Engineer: The target is a DUF1871 domain-containing protein from Bacillaceae: MDKTVKLNIELGGILREWDPFAVGSDFYDTESADAIYAVHQLDDADQLAARIKEIYEFSFDAELSFENCRPIAVRLLQVKHHSACEL

The starting nanobody, numbered sequentially, is: QVQLVESGGGLVQPGGSLRLSCAASGFTLSSYLMGWFRQDPGKEREFVAALSGSGGRTAYADSVKGRFTISRDNAKNTLYLQMNNPKPEDTAVYYCARITASYGGSRPDESHYWGQGTQVTVSS

Here is the predicted structure of the unmutated complex.
């Protein structure tokens, strides 16, 4: 399996567990894809958290605090950085 | 001031139908993620259904899929839950919510704006 595909599967698994609005994790498939793209573009946890906040708020017309986004951003970057170390 | 007022609850027979209403004031309902939740005494609130502000997305709890439908009437600024083929396990207080994930609590649902609730009782 291509290493980028493996990474995206792991990132998608993490985002599928995340239900910030308490409405069921199946609600977020499009936003998860956009968040994965952002993980590939950003290495800073605060910048990634801000981008995730923008993605989800725009899609749902709902408030999503930075404080809710930062832990998921840190976790996603940890997975990305571990993948890079295996290369 | 955000207000949500539920109505339409009551006693219903299994296999019948009931429509809940949620009148919203202080905001335009179609600009926000809205939902229905339900709660038995002593238990946590359980997600039932959600409708995005744009109207393009819906979500349902597995236990109600195919039986309940969320909708809204923008002219009346009112959210609905159509409850078809209700079962005794659907007995609960039903709450309308404007759904948010703002910081301020240890539980995700503590950020939501809630109505007072309306009781639905499905006879056994």
């Amino acid at each position: 399996m291509d290493k980028t595909v493996k990474l995206n599967i792991e990132l998608g698994g993490i985002l599928r567990e995340w239900d910030p609005f308490a409405v069921g994790s199946d609600f977020y498939d499009t936003e998860s894809a956009d968040a994965i793209y952002a993980v590939h573009q950003l290495d800073d946890a605060d910048q990634l958290a801000a981008r995730i906040k923008e993605i989800y708020e725009f899609s749902f017309d709902a408030e999503l605090s930075f404080e809710n986004c930062r832990p998921i951003a840190v976790r996603l970057l940890q997975v990305k950085h571990h993948s890079a170390c295996e290369l | 001031q955000v207000q949500l007022v539920e109505s339409g609850g009551g006693l219903v027979q299994p296999g019948g139908s009931l429509r809940l209403s949620c009148a919203a004031s202080g905001f335009t309902l179609s600009s926000y993620l809205m939902g229905w939740f339900r709660q038995d005494p002593g238990k946590e609130r359980e997600f039932v259904a959600a409708l995005s502000g744009s109207g393009g997305r819906t979500a349902y709890a597995d236990s109600v899929k195919g039986r309940f439908t969320i909708s809204r009437d923008n002219a009346k600024n009112t959210l609905y839950l159509q409850m078809n083929n209700p079962k005794p396990e659907d007995t609960a207080v039903y709450y309308c919510a404007r759904i948010t994930a703002s910081y301020g609590g240890s539980r995700p649902d503590e950020s939501h704006y809630w109505g007072q609730g309306t009781q639905v009782t499905v006879s056994s």

Analyst: Every structure and outcome here is a computed prediction, not a measurement.

Engineer: Is Ala101Leu in CDR3 an upgrade over the starting binder?

Analyst: No, it's a large predicted downgrade. Ala101 nestles against target Phe21 and Leu64, its backbone hydrogen-bonding to target Glu63, Ser65 and Asn68. With leucine, no reliable complex emerges, which suggests the site has little spare room.

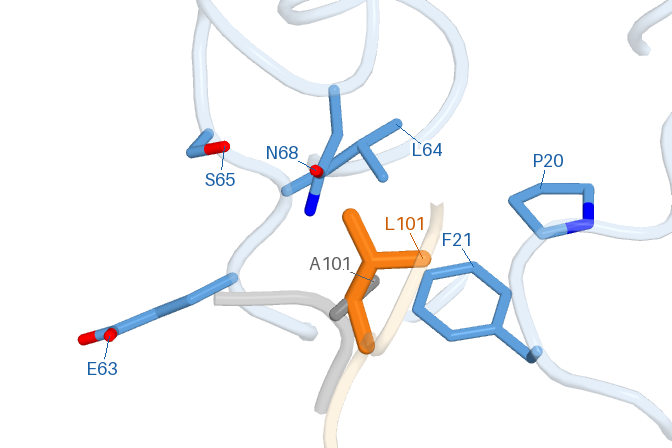
Ala101Leu near target Phe21, Leu64 and Asn68, with the old side chain gray, the new one orange and target residues blue. The close-ups each come from a single predicted structure, whose polar contacts are dashed; the discussion ignores those that don't recur across predictions.

Engineer: Would Ser54Arg in CDR2 make the binder better?

Analyst: Probably, yes. Serine only grazes target Asp61. Arginine forms a salt bridge and a backbone hydrogen bond with it, and also lies against target Phe58 and bonds to its backbone. Length and positive charge seem to suit this acidic spot. Arg54 joins the parent sequence, our best so far.

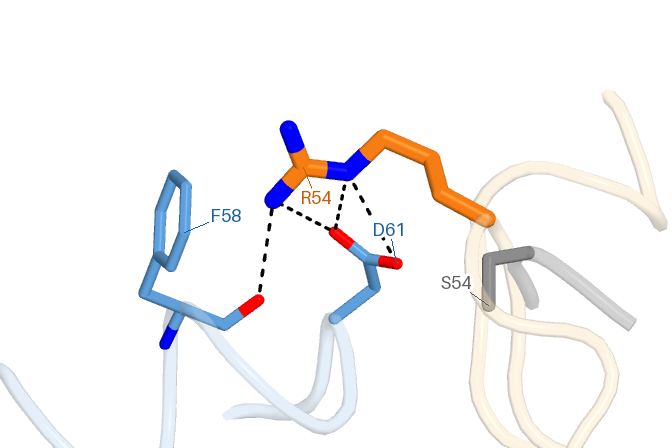
Ser54Arg with target Phe58 and Asp61.

Engineer: Is the binder worse after Ser52Thr/Ser102Lys?

Analyst: No, it's predicted to bind better, and both changes carry forward. In CDR2, Ser52 hardly reaches target Phe60, whereas threonine, with its extra methyl, meets both Phe27 and Phe60. Lys102 in CDR3 still touches target Glu63 but loses a backbone bond to Ser65. Neither change can be credited alone.

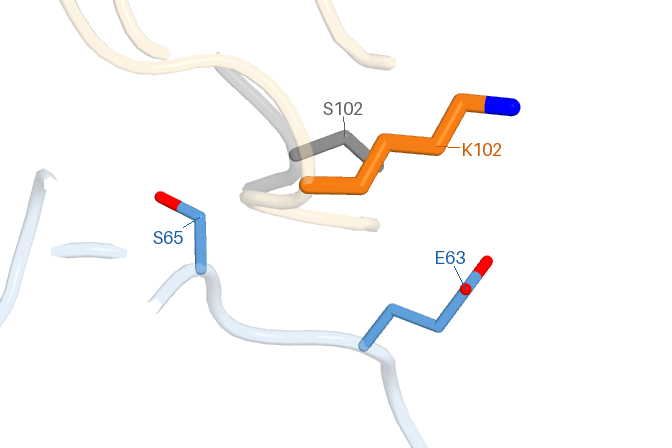
Ser102Lys with target Glu63 and Ser65.

Engineer: What's the likely effect of Thr100Ser in CDR3?

Analyst: Likely no real change, so Thr100 stays. Both residues merely brush target Phe21 and Glu63, so the methyl appears to contribute little.

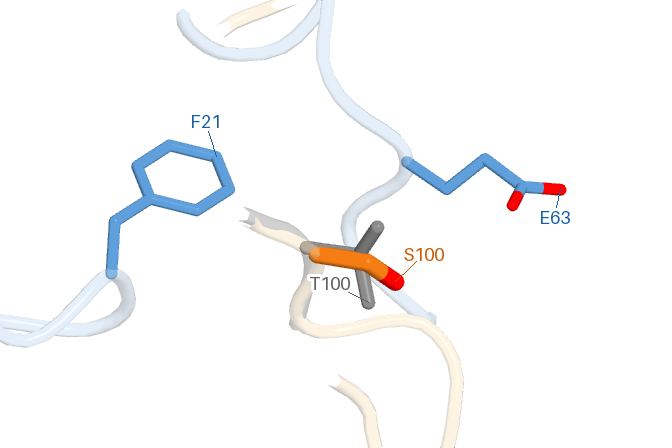
Thr100Ser with target Phe21 and Glu63.

Engineer: Is Gly104His in CDR3 an upgrade over the parent sequence?

Analyst: No, it's a steep predicted downgrade. Glycine skims target Ser65, Glu67 and Asn68, while histidine finds no lasting contact. Binder Ala101 loses its bonds to target Glu63, Ser65 and Asn68, and binder Lys102 instead engages target Asp19 and Pro20. The loop seems to slip out of register.

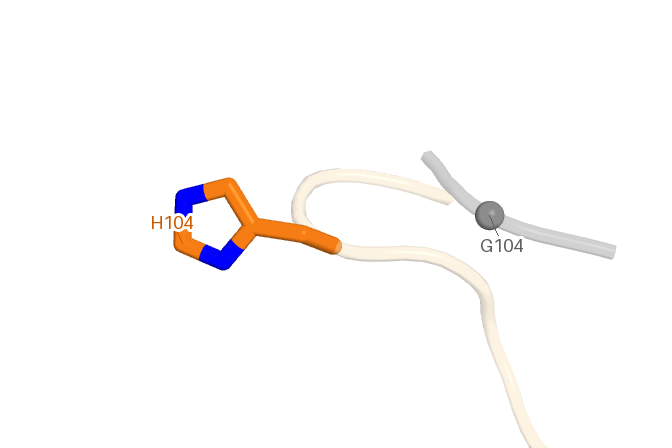
Gly104His, with the old binder laid onto the new pose and no target residue close enough to draw.

Engineer: Would Tyr103Gly, next door, make the binder better?

Analyst: Probably not; it looks unchanged, and Tyr103 stays. This position bonds to target Asn68 through its backbone, which glycine can do too. Binder Lys102 gains a salt bridge to target Glu63 without evident benefit.

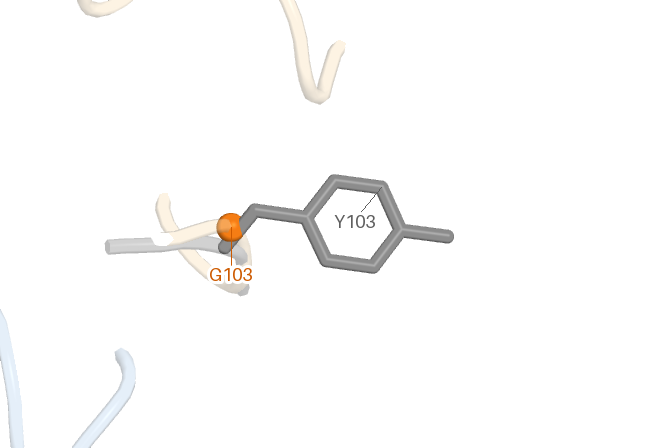
Tyr103Gly, with no target residue close enough to draw.

Engineer: Is the binder worse after Leu33Ile/Thr52Leu/Gly104Ser?

Analyst: Yes, it's predicted to bind far worse. Ile33 in CDR1 keeps leucine's contacts with target Phe21, Phe60 and Ala62 but loses its backbone bond to Asp61. Leu52 meets the same rings as threonine. Ser104 loses touch with the target and CDR3 rearranges as it did with histidine, making that change a suspect, though not the only one.

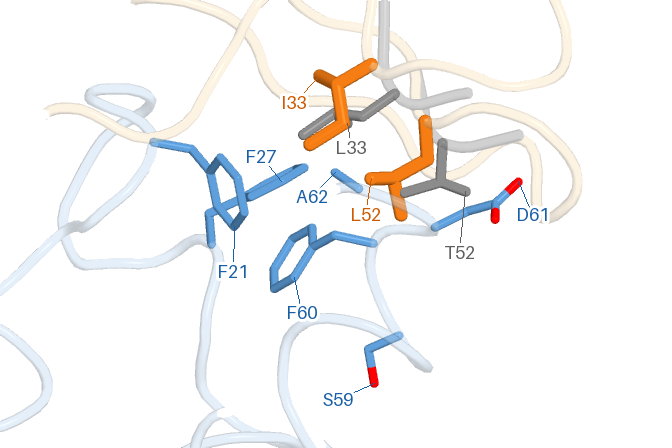
Leu33Ile/Thr52Leu with target Phe21, Phe27, Phe60 and Asp61.

Engineer: What's the likely effect of Tyr32His/Gly53Asn?

Analyst: Likely a large loss in binding. Position 32 in CDR1 stays at the fringe. In CDR2, Gly53's backbone bond to target Asp61 gives way to a side-chain bond, and binder Arg54 loses its own backbone bond there. Glycine may let this turn fit around the aspartate.

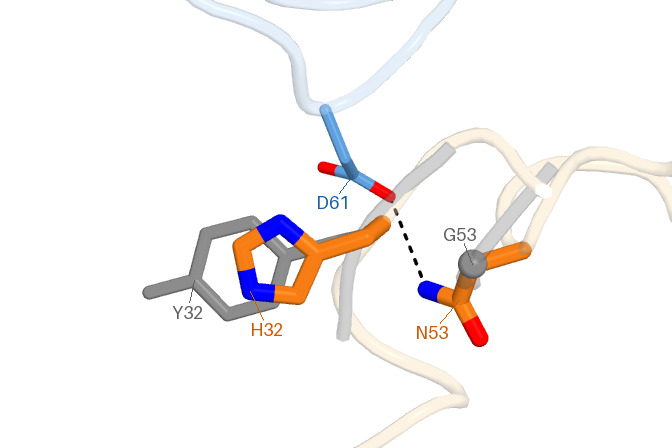
Tyr32His/Gly53Asn with target Asp61.

Engineer: Is Thr52Ser/Ala101Leu an upgrade?

Analyst: No, it's a major predicted downgrade. Ser52 lets go of target Phe27 and only grazes Phe60. Leu101 is accommodated this time, adding contact with target Pro20, but loses the backbone bond to Asn68. Either change could hurt, although the leucine has already fared badly alone.

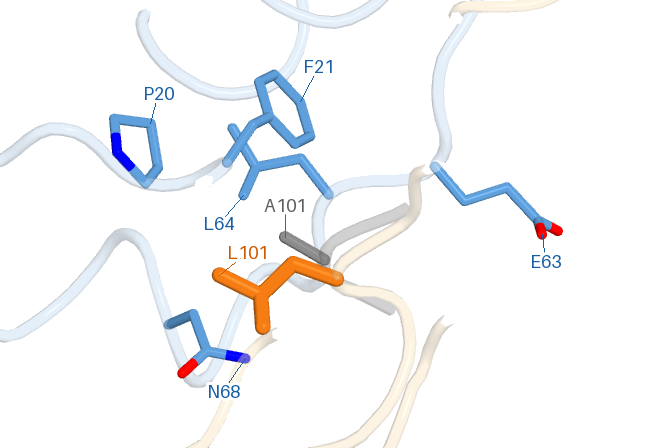
Ala101Leu with target Pro20, Phe21, Leu64 and Asn68.

Engineer: Would Ala59Val in CDR2 make the binder better?

Analyst: Probably not; it looks unchanged, so Ala59 stays. Both residues rest against target Phe27, and the added bulk finds no new partner.

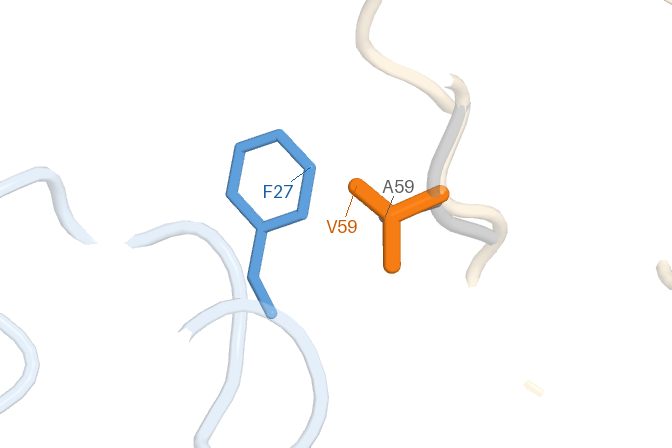
Ala59Val with target Phe27.

Engineer: Is the binder worse after Gly53Ala/Pro108Leu?

Analyst: Yes, its predicted binding is much worse. Ala53 touches target Asp61 but lacks glycine's backbone bond. In CDR3, Leu108 has a looser hold on target Ala22 than proline, and Ala101 loses its backbone bonds to target Glu63 and Ser65. With both loops disturbed, the blame can't be divided.

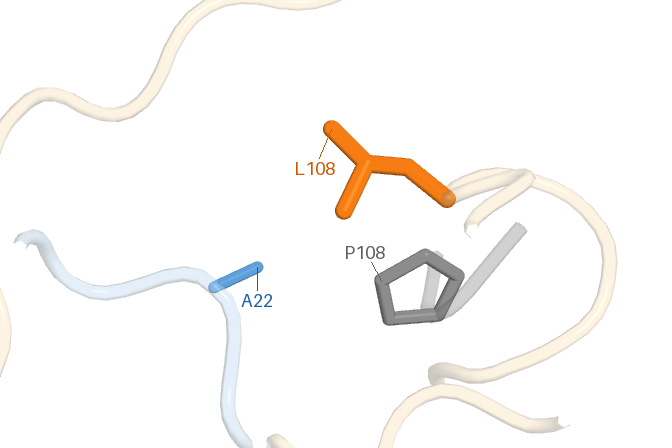
Pro108Leu with target Ala22, the old binder laid onto the new pose.

Engineer: What's the likely effect of Gly104Pro?

Analyst: Likely no real change, and Gly104 stays. Proline turns a glancing contact with target Glu67 into a firmer one, and binder Ala101 keeps its bonds. This version of the loop apparently tolerates the rigid ring.

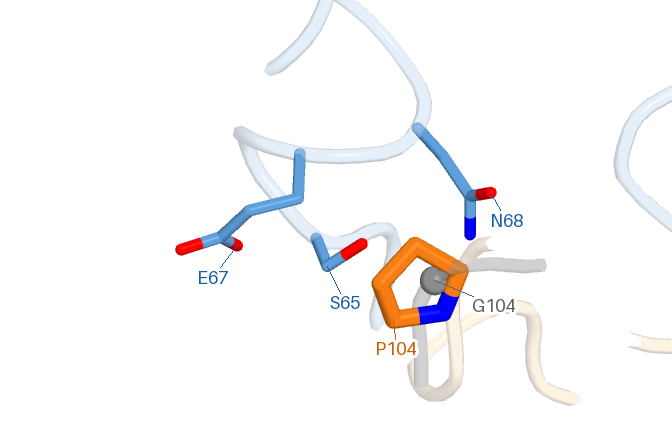
Gly104Pro with target Ser65, Glu67 and Asn68.

Engineer: Is Ser31Tyr/Gly53Asp/Ala59Thr an upgrade?

Analyst: No, it's a predicted downgrade. Position 31 in CDR1 still only brushes target Asp61, and position 59 still meets target Phe27. Asp53 is the likeliest culprit: it puts a negative charge beside target Asp61, and both Gly53's and Arg54's backbone bonds to that residue disappear.

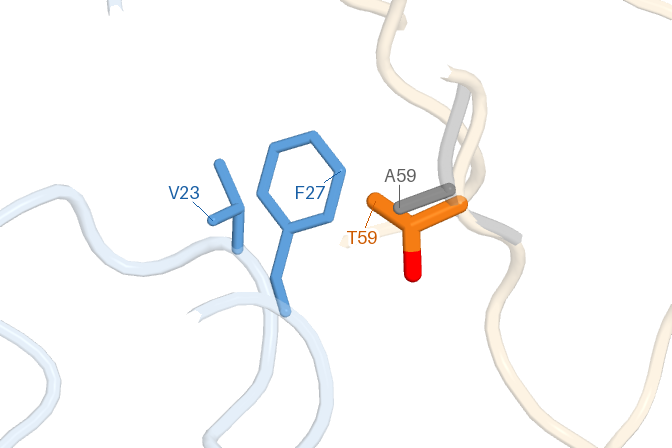
Ala59Thr with target Val23 and Phe27.

Engineer: Would Tyr32Arg/Ala101Ser make the binder better?

Analyst: Probably not; it looks unchanged, and neither is kept. Arg32 remains peripheral. Ser101 preserves alanine's contacts and adds hydrogen bonds to target Asn68 and the Pro20 backbone. A small side chain seems to fit, though the new bonds may only repay the cost of taking a hydroxyl out of water.

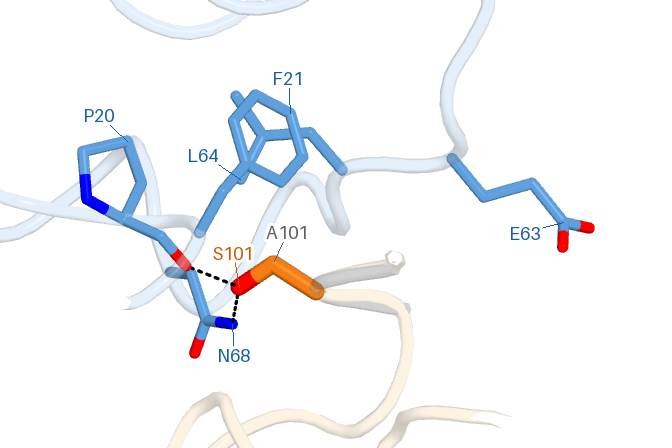
Ala101Ser with target Pro20, Phe21, Leu64 and Asn68.

Engineer: Is the binder worse after Tyr32Asn/Pro108Ile/His112Phe?

Analyst: No, it's predicted to bind better, and all three enter the parent sequence. Asn32 stays marginal, and Ile108 sits against target Ala22 as proline did. Phe112 in CDR3 gives up histidine's bond to the target Phe21 backbone. Binder Gly105 gains a backbone bond to target Asn68, while binder Ile99 loses target Val23. These contacts don't clearly explain the gain.

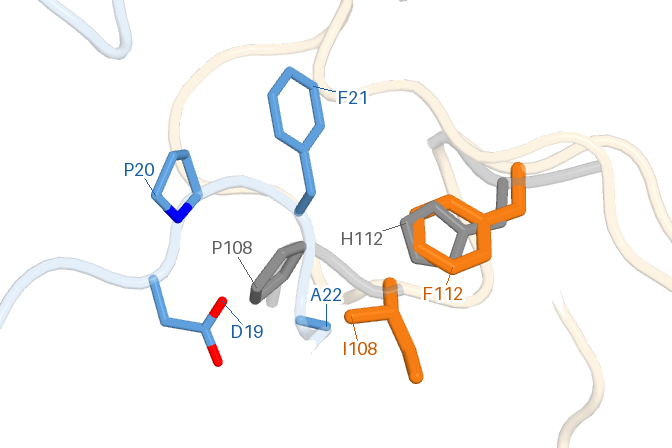
Pro108Ile/His112Phe with target Asp19, Pro20, Phe21 and Ala22.

Engineer: What's the likely effect of Gly55Ser in CDR2?

Analyst: Likely a loss in binding. Glycine has no lasting target contact, and serine just brushes target Ser59. Yet over in CDR3, Ala101 loses its bonds to target Ser65 and Asn68. Altering the CDR2 turn may shift how the whole binder sits.

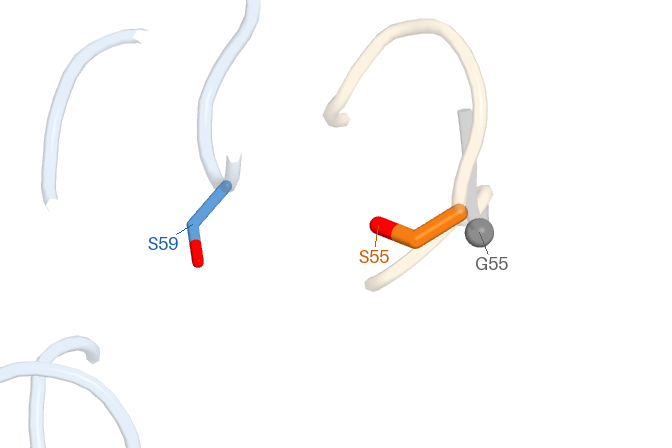
Gly55Ser with target Ser59.

Engineer: Is Gly104Pro an upgrade on this newer parent sequence?

Analyst: No, here it's a large predicted downgrade. Proline now only skims target Asn68. Binder Ala101 loses its bonds to target Ser65 and Asn68, and binder Lys102 leaves target Glu63 for Pro20 and Asn68. Tolerance for proline seems to depend on the surrounding sequence.

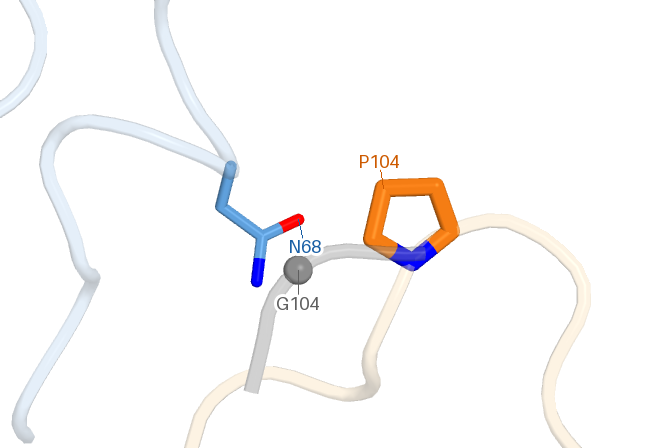
Gly104Pro with target Asn68, the old binder laid onto the new pose.

Engineer: Would Leu33Tyr/Gly104Pro/Ile108Thr make the binder better?

Analyst: Probably not; it looks far worse. Tyr33 adds contact with target Val23, but binder Ala50 loses that residue, and binder Thr52 and Arg57 no longer lie against target Phe27. The bigger ring may crowd its neighbours. Thr108 still meets target Ala22, and Pro104, again only grazing target Asn68, could account for the drop by itself.

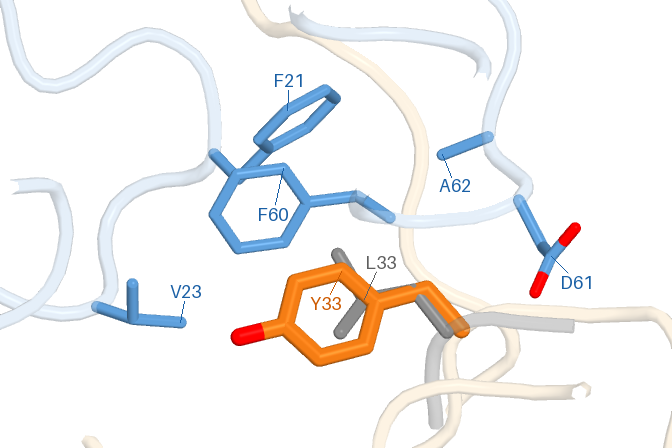
Leu33Tyr with target Phe21, Val23, Phe60 and Ala62.

Engineer: Is the binder worse after Thr52Met/Ala101Ile/Gly104Tyr?

Analyst: Yes, it's predicted to bind far worse. No trustworthy complex emerges, so there are no new contacts to read. All three add bulk, at 52 beside target Phe27 and Phe60, at 101 beside Phe21 and Leu64, and at 104 near Asn68, so crowding is plausible.

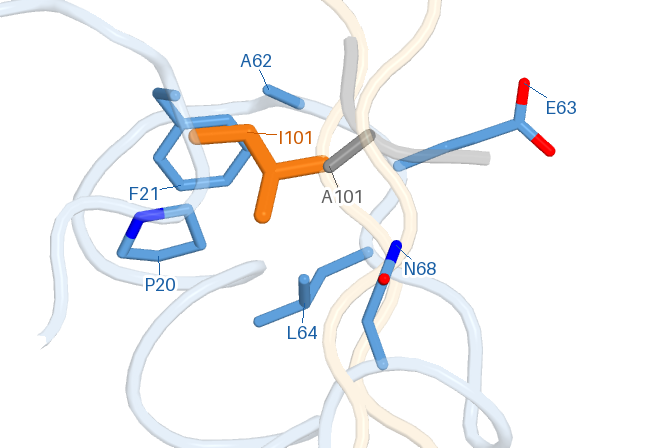
Ala101Ile with target Phe21, Leu64 and Asn68, the variant laid onto the earlier design's pose.

Engineer: Which design comes out best overall?

Analyst: The one carrying Tyr32Asn/Ser52Thr/Ser54Arg/Ser102Lys/Pro108Ile/His112Phe, predicted to bind far better than the start, with a confidently modelled interface: QVQLVESGGGLVQPGGSLRLSCAASGFTLSSNLMGWFRQDPGKEREFVAALTGRGGRTAYADSVKGRFTISRDNAKNTLYLQMNNPKPEDTAVYYCARITAKYGGSRIDESFYWGQGTQVTVSS

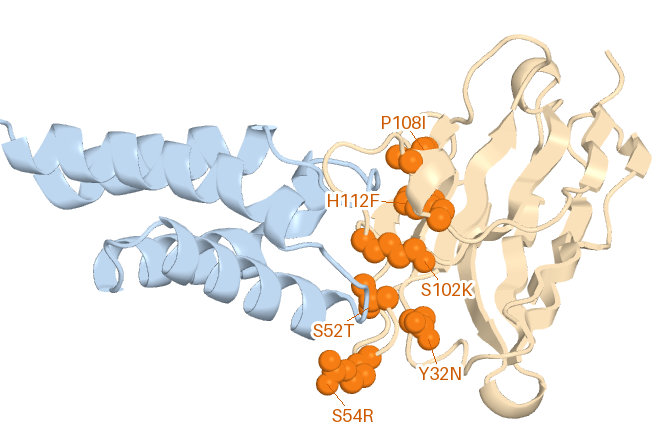
The final complex, target pale blue and binder pale orange, with side chains that differ from the start as orange spheres.

Engineer: What does this target want from a binder?

Analyst: The predictions favor nonpolar contact with target Phe21, Val23, Phe27 and Phe60, supplied by binder Leu33, Phe47, Ala50, Thr52, Ala59 and Ile99, with Ile108 against target Ala22. They favor positive charge at the acidic sites: binder Arg54 at target Asp61, the one gain traced to a single change, and binder Arg57 at target Glu31.

They also favor intact backbone bonds, from binder Leu33 and Gly53 to target Asp61, and from CDR3 to target Glu63, Ser65 and Asn68. That points to alanine or serine at binder position 101 and glycine at 53, 55 and 104, while 59, 100 and 103 tolerate the changes tried. They disfavor bulk at 101, negative charge beside target Asp61, and added side-chain contact that costs those backbone bonds.